# A minibinder for a ubiquinol-cytochrome c chaperone domain-containing protein

An aspartate on one of the target's helices hydrogen-bonds to the starting binder's backbone, beside a patch of aromatic and aliphatic side chains. The target is a ubiquinol-cytochrome c chaperone domain-containing protein from Alphaproteobacteria, and the binder has 72 residues. All structures and outcomes here are computed predictions, not assay results.

Target sequence: MILQYFLKKENKQKIYSDEVYIKIVDLSRDLLNNNDFFTIKNYRSSFEIISIITIFYLKNFKELKIKDYDKVNEHIINNLVKDLDNSLRENGIGDMSIGKYVKSYVKKFYYRLSKLDIILNDLNNHDFHKYLEELKIIKQNKTHNVLIKLMHIYKEIHNSLSVNKNVLNY

Starting binder: SRRRRRRRARERGRRLYFFLFLGEDPDGMEERARAILARHPEEREYLRDALFHFLAPEVGEEEARRRVRRIF

Backbone model:
């Protein structure tokens, strides 16, 4: 009885996190496909953009104190890591090397999380602009355009989650 | 061990071709899907749905259905 309650709770958290991950992917795709901002559309630019959108969700879940946000955020990150693992394997990384490559990308993700957390706490547009410039994925003189789109996305995520704080119903 | 490997592959494949498709145009997505289907036929249903999800915004739903049907 109590065990079944915790298993049901875990299942709902996973299902919701899967839905959020699809939204993260869709937002990332839409940004990358709006086409005149990025130097290339490839594995690296995809990683940088999906990382930013993922961090936007992680940040908003925590700041809005969404119920069980720590578990939801854990499942979102697990989805990203699994997706990355599959993608690396499809690009030819074998079973013996995959752990090293995945670990390297996870380290890169958490470094970006630590930097963006500070930037977003203060809504520091100057530091965010600098962060985007240093990624080296944006066409010359387009960084401000990307920044404006990203800040709009961040605000829309915040507003959407604020309306639905109690989406997890046990 | 073979059963365990199949279970892991199934779980991994069911959710997780979105990042791969992010870096591709429609023709690239289809090439990736064909390669994955050949190696992981047990993931057919998820792969078909994932490919449609990524194609439809770019080529329209009717054309996306035609392309997906030719692959799957």
């Amino acid at each position: 009885m109590i065990l079944q309650y915790f298993l049901k709770k875990e299942n709902k958290q996973k299902i919701y996190s899967d839905e959020v991950y699809i939204k993260i992917v869709d937002l990332s795709r839409d940004l990358l496909n709006n086409n005149d901002f990025f130097t290339i559309k490839n594995y690296r630019s995809s990683f940088e953009i999906i990382s930013i959108i993922t961090i936007f969700y992680l940040k908003n879940f925590k700041e809005l104190k969404i119920k069980d946000y720590d578990k939801v955020n854990e499942h979102i990150i697990n989805n990203l890591v699994k997706d990355l693992d599959n993608s690396l394997r499809e690009n030819g990384i074998g079973d013996m090397s995959i752990g090293k490559y995945v670990k390297s990308y996870v380290k890169k993700f958490y470094y970006r999380l630590s930097k963006l957390d500070i930037i977003l706490n203060d809504l520091n547009n100057h530091d965010f602009h600098k962060y985007l410039e240093e990624l080296k994925i944006i066409k010359q003189n387009k960084t401000h355009n990307v920044l404006i789109k990203l800040m709009h996305i961040y605000k829309e995520i915040h507003n959407s989650l604020s309306v639905n704080k109690n989406v997890l119903n046990y | 061990s073979r059963r365990r490997r199949r279970r892991r592959a199934r779980e991994r494949g069911r959710r997780l071709y979105f990042f791969l498709f992010l870096g591709e145009d429609p023709d690239g997505m289809e090439e990736r899907a064909r390669a994955i289907l050949a190696r992981h036929p047990e993931e057919r249903e998820y792969l078909r749905d994932a490919l449609f999800h990524f194609l439809a915004p770019e080529v329209g739903e009717e054309e996306a259905r035609r392309r997906v049907r030719r692959i799957f």

That aspartate is the target's Asp83. Each trial mutates the binder and compares the variant with the parent sequence, the best design so far.

## Trial 1: L20H

Q: Binder Leu20, in helix 2, packs against target Ser87 and Glu90. Should I expect L20H to boost binding?

A: No, expect a decline. The variant has no reliable pose. A flat, polar ring may cover this surface less well than leucine.

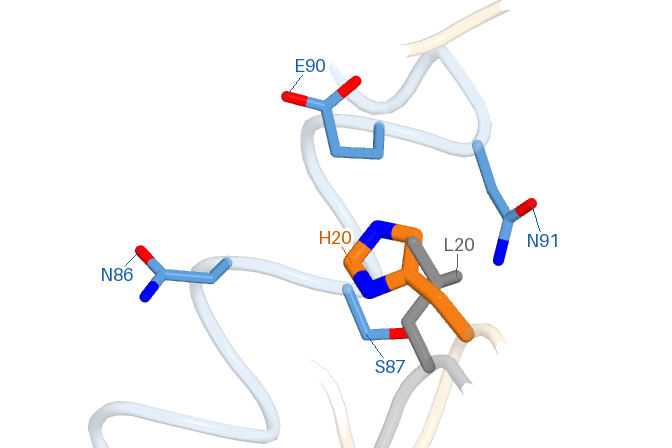
L20H near target Ser87 and Glu90, with the old side chain gray, the new one orange and target residues blue. Only one of the repeated predictions is pictured each time, with dashes for its possible hydrogen bonds; the discussion ignores those that don't recur across predictions.

## Trial 2: F18I

Q: Binder Phe18, in helix 2, lies against target Tyr21, Ile22 and Val25, and its backbone bonds to Asp83. May I ask whether F18I is bad news for binding?

A: Yes, the prediction is bad news, and the placement becomes uncertain. Isoleucine is hydrophobic too, but probably cannot span the patch as the ring does.

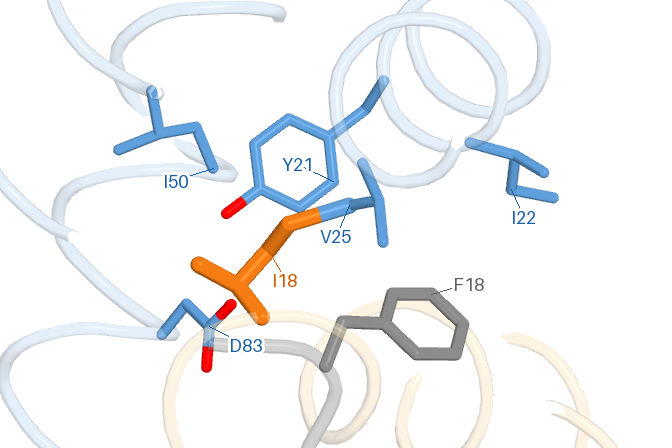
F18I with target Tyr21, Ile22, Val25 and Asp83.

## Trial 3: E24Y

Q: Binder Glu24, in a loop, grazes target Lys41. Claim: E24Y makes a better binder than the parent sequence. Agree or disagree?

A: Disagree; it is predicted to bind worse, with no dependable pose. Losing a negative charge near the lysine may matter, though so light a contact explains little.

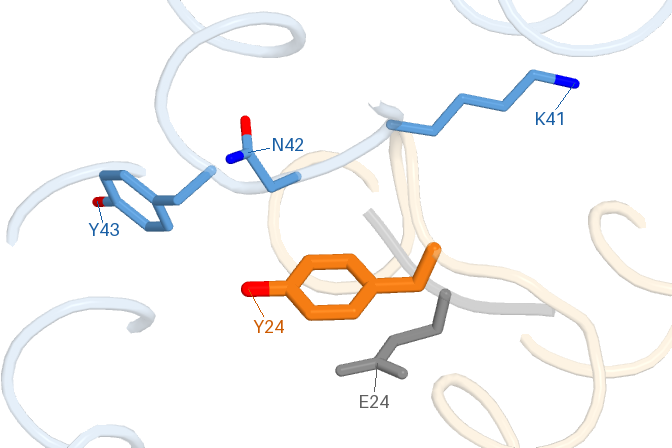
E24Y with target Lys41, Asn42 and Tyr43.

## Trial 4: R14G

Q: Binder Arg14, in a loop, makes no lasting target contact. Is my colleague right that R14G binds more poorly than the parent sequence?

A: No, it is predicted to bind more strongly, and R14G is carried forward. Gly14 also stays clear of the target, while binder Glu58 gains a salt bridge to target Lys41. Glycine may let the loop settle more easily.

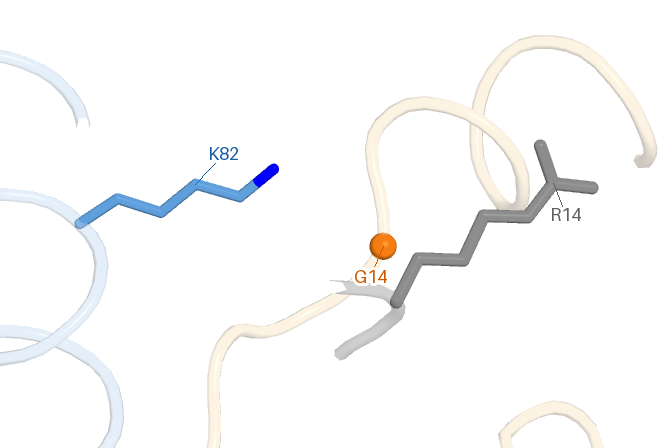
R14G with target Lys82.

## Trial 5: L20P

Q: Binder Leu20 rests on target Ser87 and Glu90. Should I expect L20P to boost binding?

A: No, expect a steep decline. No convincing pose emerges. Like histidine, proline gives up leucine's shape, and with no backbone NH it may also distort helix 2.

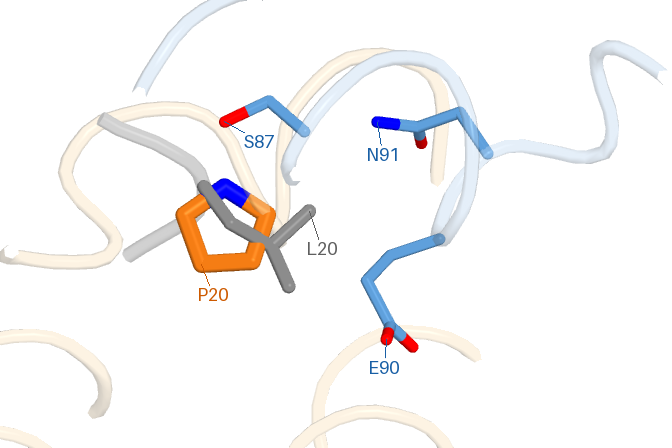
L20P with target Ser87, Glu90 and Asn91.

## Trial 6: A9L

Q: Binder Ala9, in helix 1, has no stable contact with the target. Would you mind telling me whether A9L is bad news for binding?

A: No, the prediction is good news, and A9L joins the parent sequence. Leu9 only brushes target Ile22, but the pose shifts. Binder Arg2 now packs on target Asp26 and forms a salt bridge with Asp30, and binder Arg6 meets target Ile22. Binder Pro57 leaves target Arg29. The benefit probably comes from bringing helix 1 against the target.

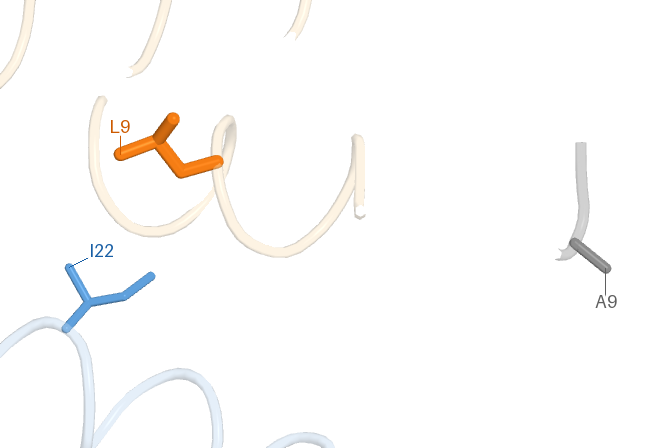
A9L with target Ile22, the old binder laid onto the new pose.

## Trial 7: L20E

Q: Binder Leu20 still packs on target Ser87 and Glu90, and now has a backbone hydrogen bond to that serine. Claim: L20E makes a better binder. Agree or disagree?

A: Disagree; it is predicted to bind far worse and cannot be placed reliably. Leucine's nonpolar packing again seems to be missed, and target Glu90 probably repels the new carboxylate.

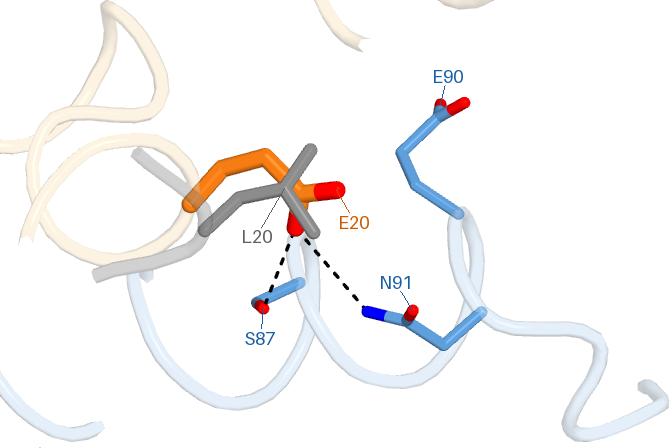
L20E with target Ser87, Glu90 and Asn91.

## Trial 8: M29V

Q: Binder Met29, in helix 3, has no consistent target contact. Is it true, as my colleague thinks, that M29V binds more poorly?

A: Yes, the prediction backs your colleague by a wide margin, and the pose is uncertain. The contacts do not explain this. Valine, branched close to the backbone, may unsettle the helix.

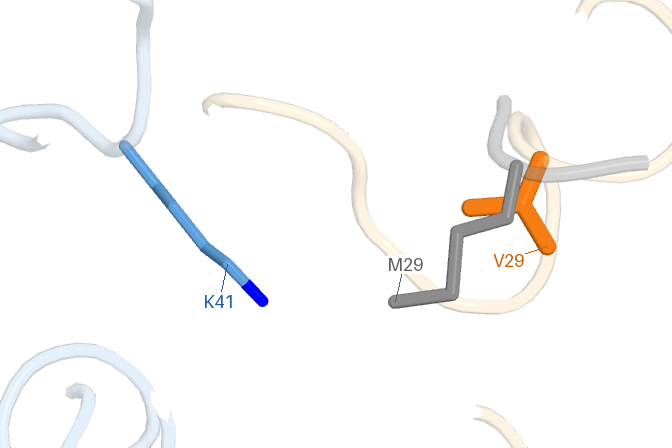
M29V with target Lys41, the variant laid onto the earlier design's pose.

## Trial 9: G23A

Q: Binder Gly23, just past helix 2, hydrogen-bonds through its backbone to target Ser46. Should I expect G23A to boost binding?

A: Yes, a large boost is predicted, and G23A is kept. Ala23 trades that bond for packing on target Asn42, and binder Arg2 adds a salt bridge to target Asp26. The methyl group may both fill a small gap and stiffen the loop.

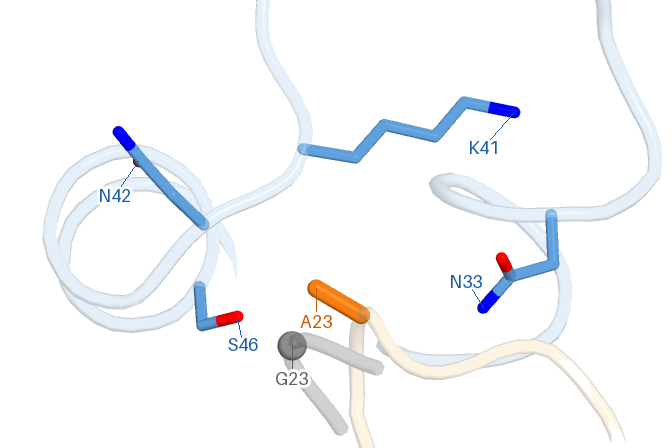
G23A with target Lys41, Asn42 and Ser46.

## Trial 10: L22S

Q: Binder Leu22, in helix 2, nestles among target Ser28, Arg29, Leu32, Ser46 and Ile50, with a backbone bond to that arginine. May I ask whether L22S is bad news for binding?

A: Yes, the prediction is bad news. Ser22 only skims target Lys41 and Ser46. The pose shifts, binder Phe18 moves against target Ser28, Ser46 and Ile50, and binder Arg2 loses target Asp26 and Asp30. Serine is probably too small and polar for this pocket.

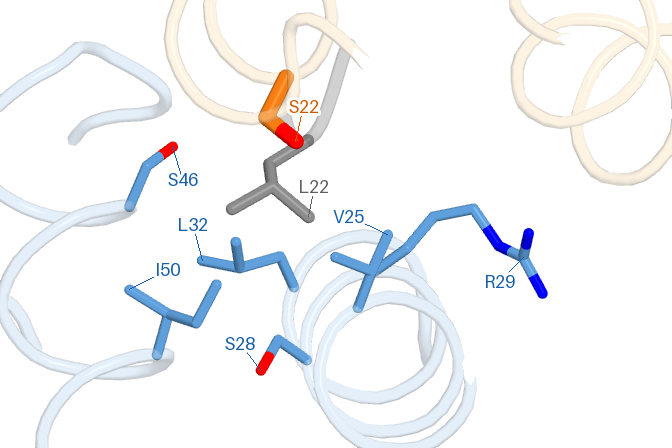
L22S with target Ser28, Arg29, Leu32, Ser46 and Ile50.

## Trial 11: R15E

Q: Binder Arg15, in the loop before helix 2, leans on target Asn86. Claim: R15E improves on the parent sequence. Agree or disagree?

A: Disagree; predicted binding is much worse, with no trustworthy pose. The charge reversal may be unwelcome near target Asp83.

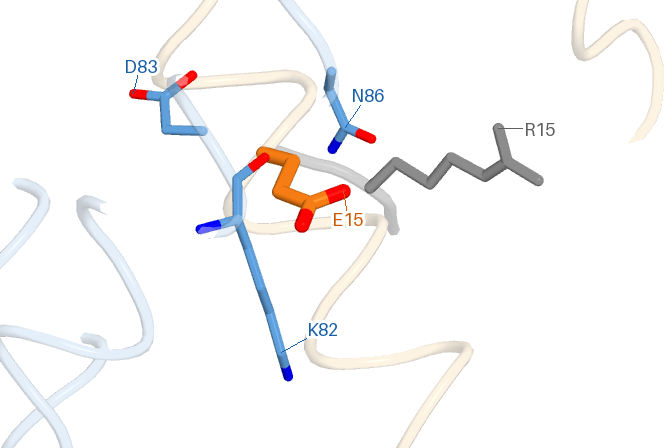
R15E with target Lys82, Asp83 and Asn86, the variant laid onto the earlier design's pose.

## Trial 12: H53E

Q: Binder His53, in helix 4, hydrogen-bonds to target Asp26. My colleague thinks H53E binds more poorly. What is your opinion?

A: Your colleague is right: the predicted loss is large. Glu53 instead makes a backbone bond to target Arg29, and binder Arg10 reaches target Ile22, but binder Arg2 lets go of target Asp26 and Asp30. Repulsion between glutamate and Asp26 plausibly disrupts this charged cluster.

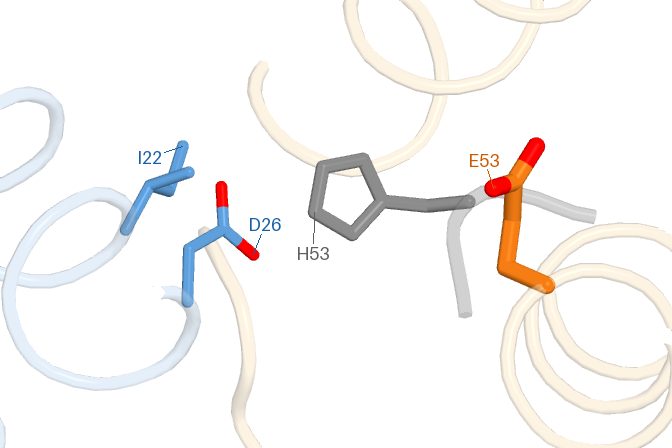
H53E with target Ile22 and Asp26.

## Trial 13: Y17S

Q: Binder Tyr17, just before helix 2, lies across target Asn86 and Glu90. Should I expect Y17S to boost binding?

A: No, expect a sharp decline. The variant finds no clear pose. Serine keeps a hydroxyl but lacks the ring that probably supplies the packing.

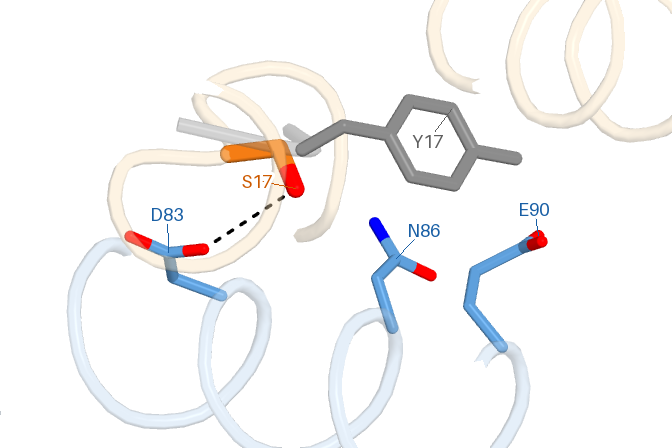
Y17S with target Asp83, Asn86 and Glu90.

## Trial 14: L16I

Q: Binder Leu16, in the same loop, contacts target Tyr21, Asn79, Lys82 and Asp83, and its backbone bonds to Asn86. May I ask whether L16I is bad news for binding?

A: Yes, the prediction is bad news. Ile16 keeps these contacts except the one with target Lys82. Moving the side chain's branch nearer the backbone seems to loosen the fit.

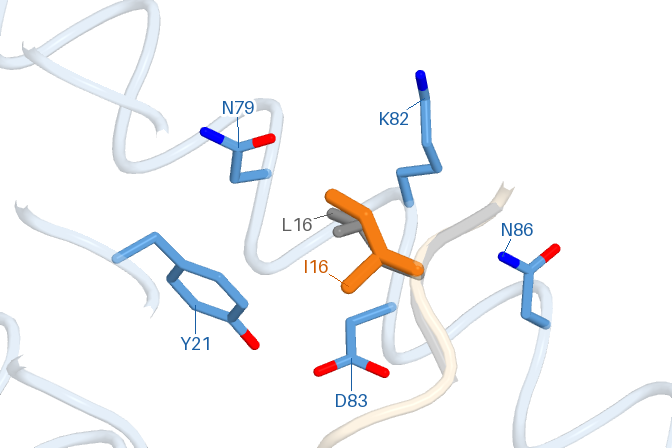
L16I with target Tyr21, Asn79, Lys82, Asp83 and Asn86.

## Trial 15: R6L

Q: Binder Arg6, in helix 1, runs along target Ile22 and Lys23 and forms a salt bridge with Asp26. Claim: R6L makes a better binder. Agree or disagree?

A: Disagree; it is predicted to bind worse. Leu6 hardly reaches target Ile22, and binder Arg2 loses target Asp26 and Asp30. Arginine's length and charge likely help hold helix 1 in place.

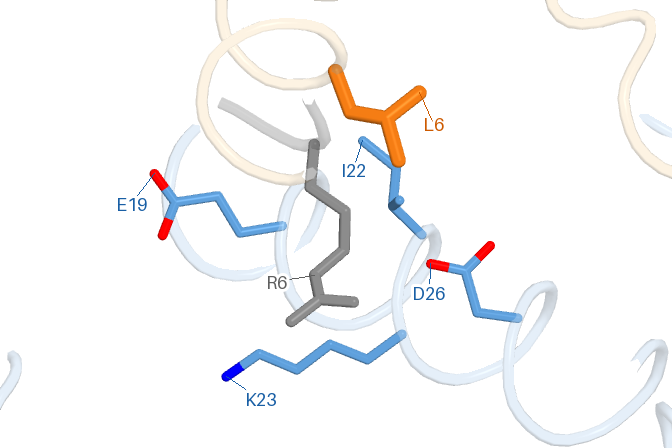
R6L with target Ile22, Lys23 and Asp26.

## Trial 16: R32E

Q: Binder Arg32, in helix 3, hydrogen-bonds to target Asn91. Is my colleague right that R32E binds more poorly?

A: Yes, far more poorly in the prediction, and no reliable pose remains. Glutamate probably cannot replace arginine as a hydrogen-bond donor, and it brings negative charge near target Glu90.

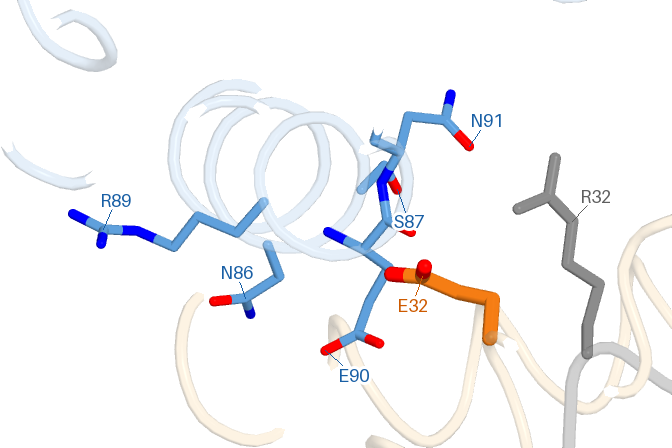
R32E with target Glu90 and Asn91, the variant laid onto the earlier design's pose.

## The best design

The best design carries R14G, A9L and G23A. It is predicted to bind far better than the starting binder, with a confidently modelled interface.

Final binder: SRRRRRRRLRERGGRLYFFLFLAEDPDGMEERARAILARHPEEREYLRDALFHFLAPEVGEEEARRRVRRIF

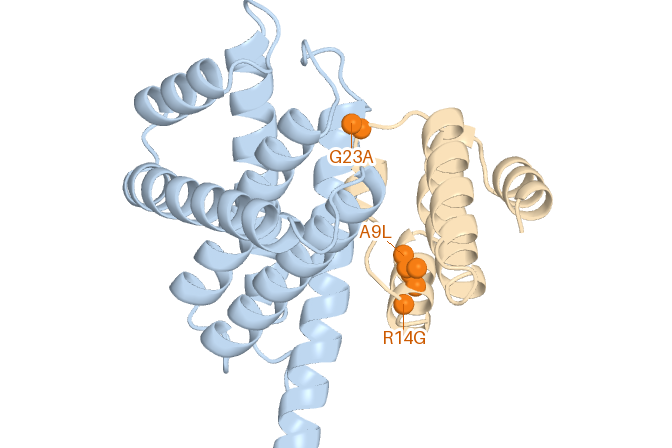
The final complex, with the target pale blue, the binder pale orange and side chains that differ from the start as orange spheres.

## What this target wants

The predictions favor a hydrophobic centre on binder helix 2 and the loop before it: leucine at 16, 20 and 22, and aromatic rings at 17 and 18. Binder Phe19, though never mutated, packs extensively among target Tyr43, Phe47, Ile50 and Leu84, and shares the backbone bonding to Asp83 with binder Phe18.

Around that centre, they favor positive charges and hydrogen-bond donors. Binder Arg2, Arg6 and His53 serve the target's Asp26 and Asp30 patch, while binder Arg15, Arg32 and Arg39 meet target Asn86, Asn91 and Glu90, respectively. Glycine at binder position 14, leucine at 9 and alanine at 23 help with little direct contact, perhaps by adjusting shape and pose.

The predictions argue against glutamate at binder positions 15, 20, 32 and 53, against shrinking or reshaping the central side chains, and against proline at 20. They also favor keeping binder Glu24 and Met29, a reminder that residues with little target contact are not always free to change.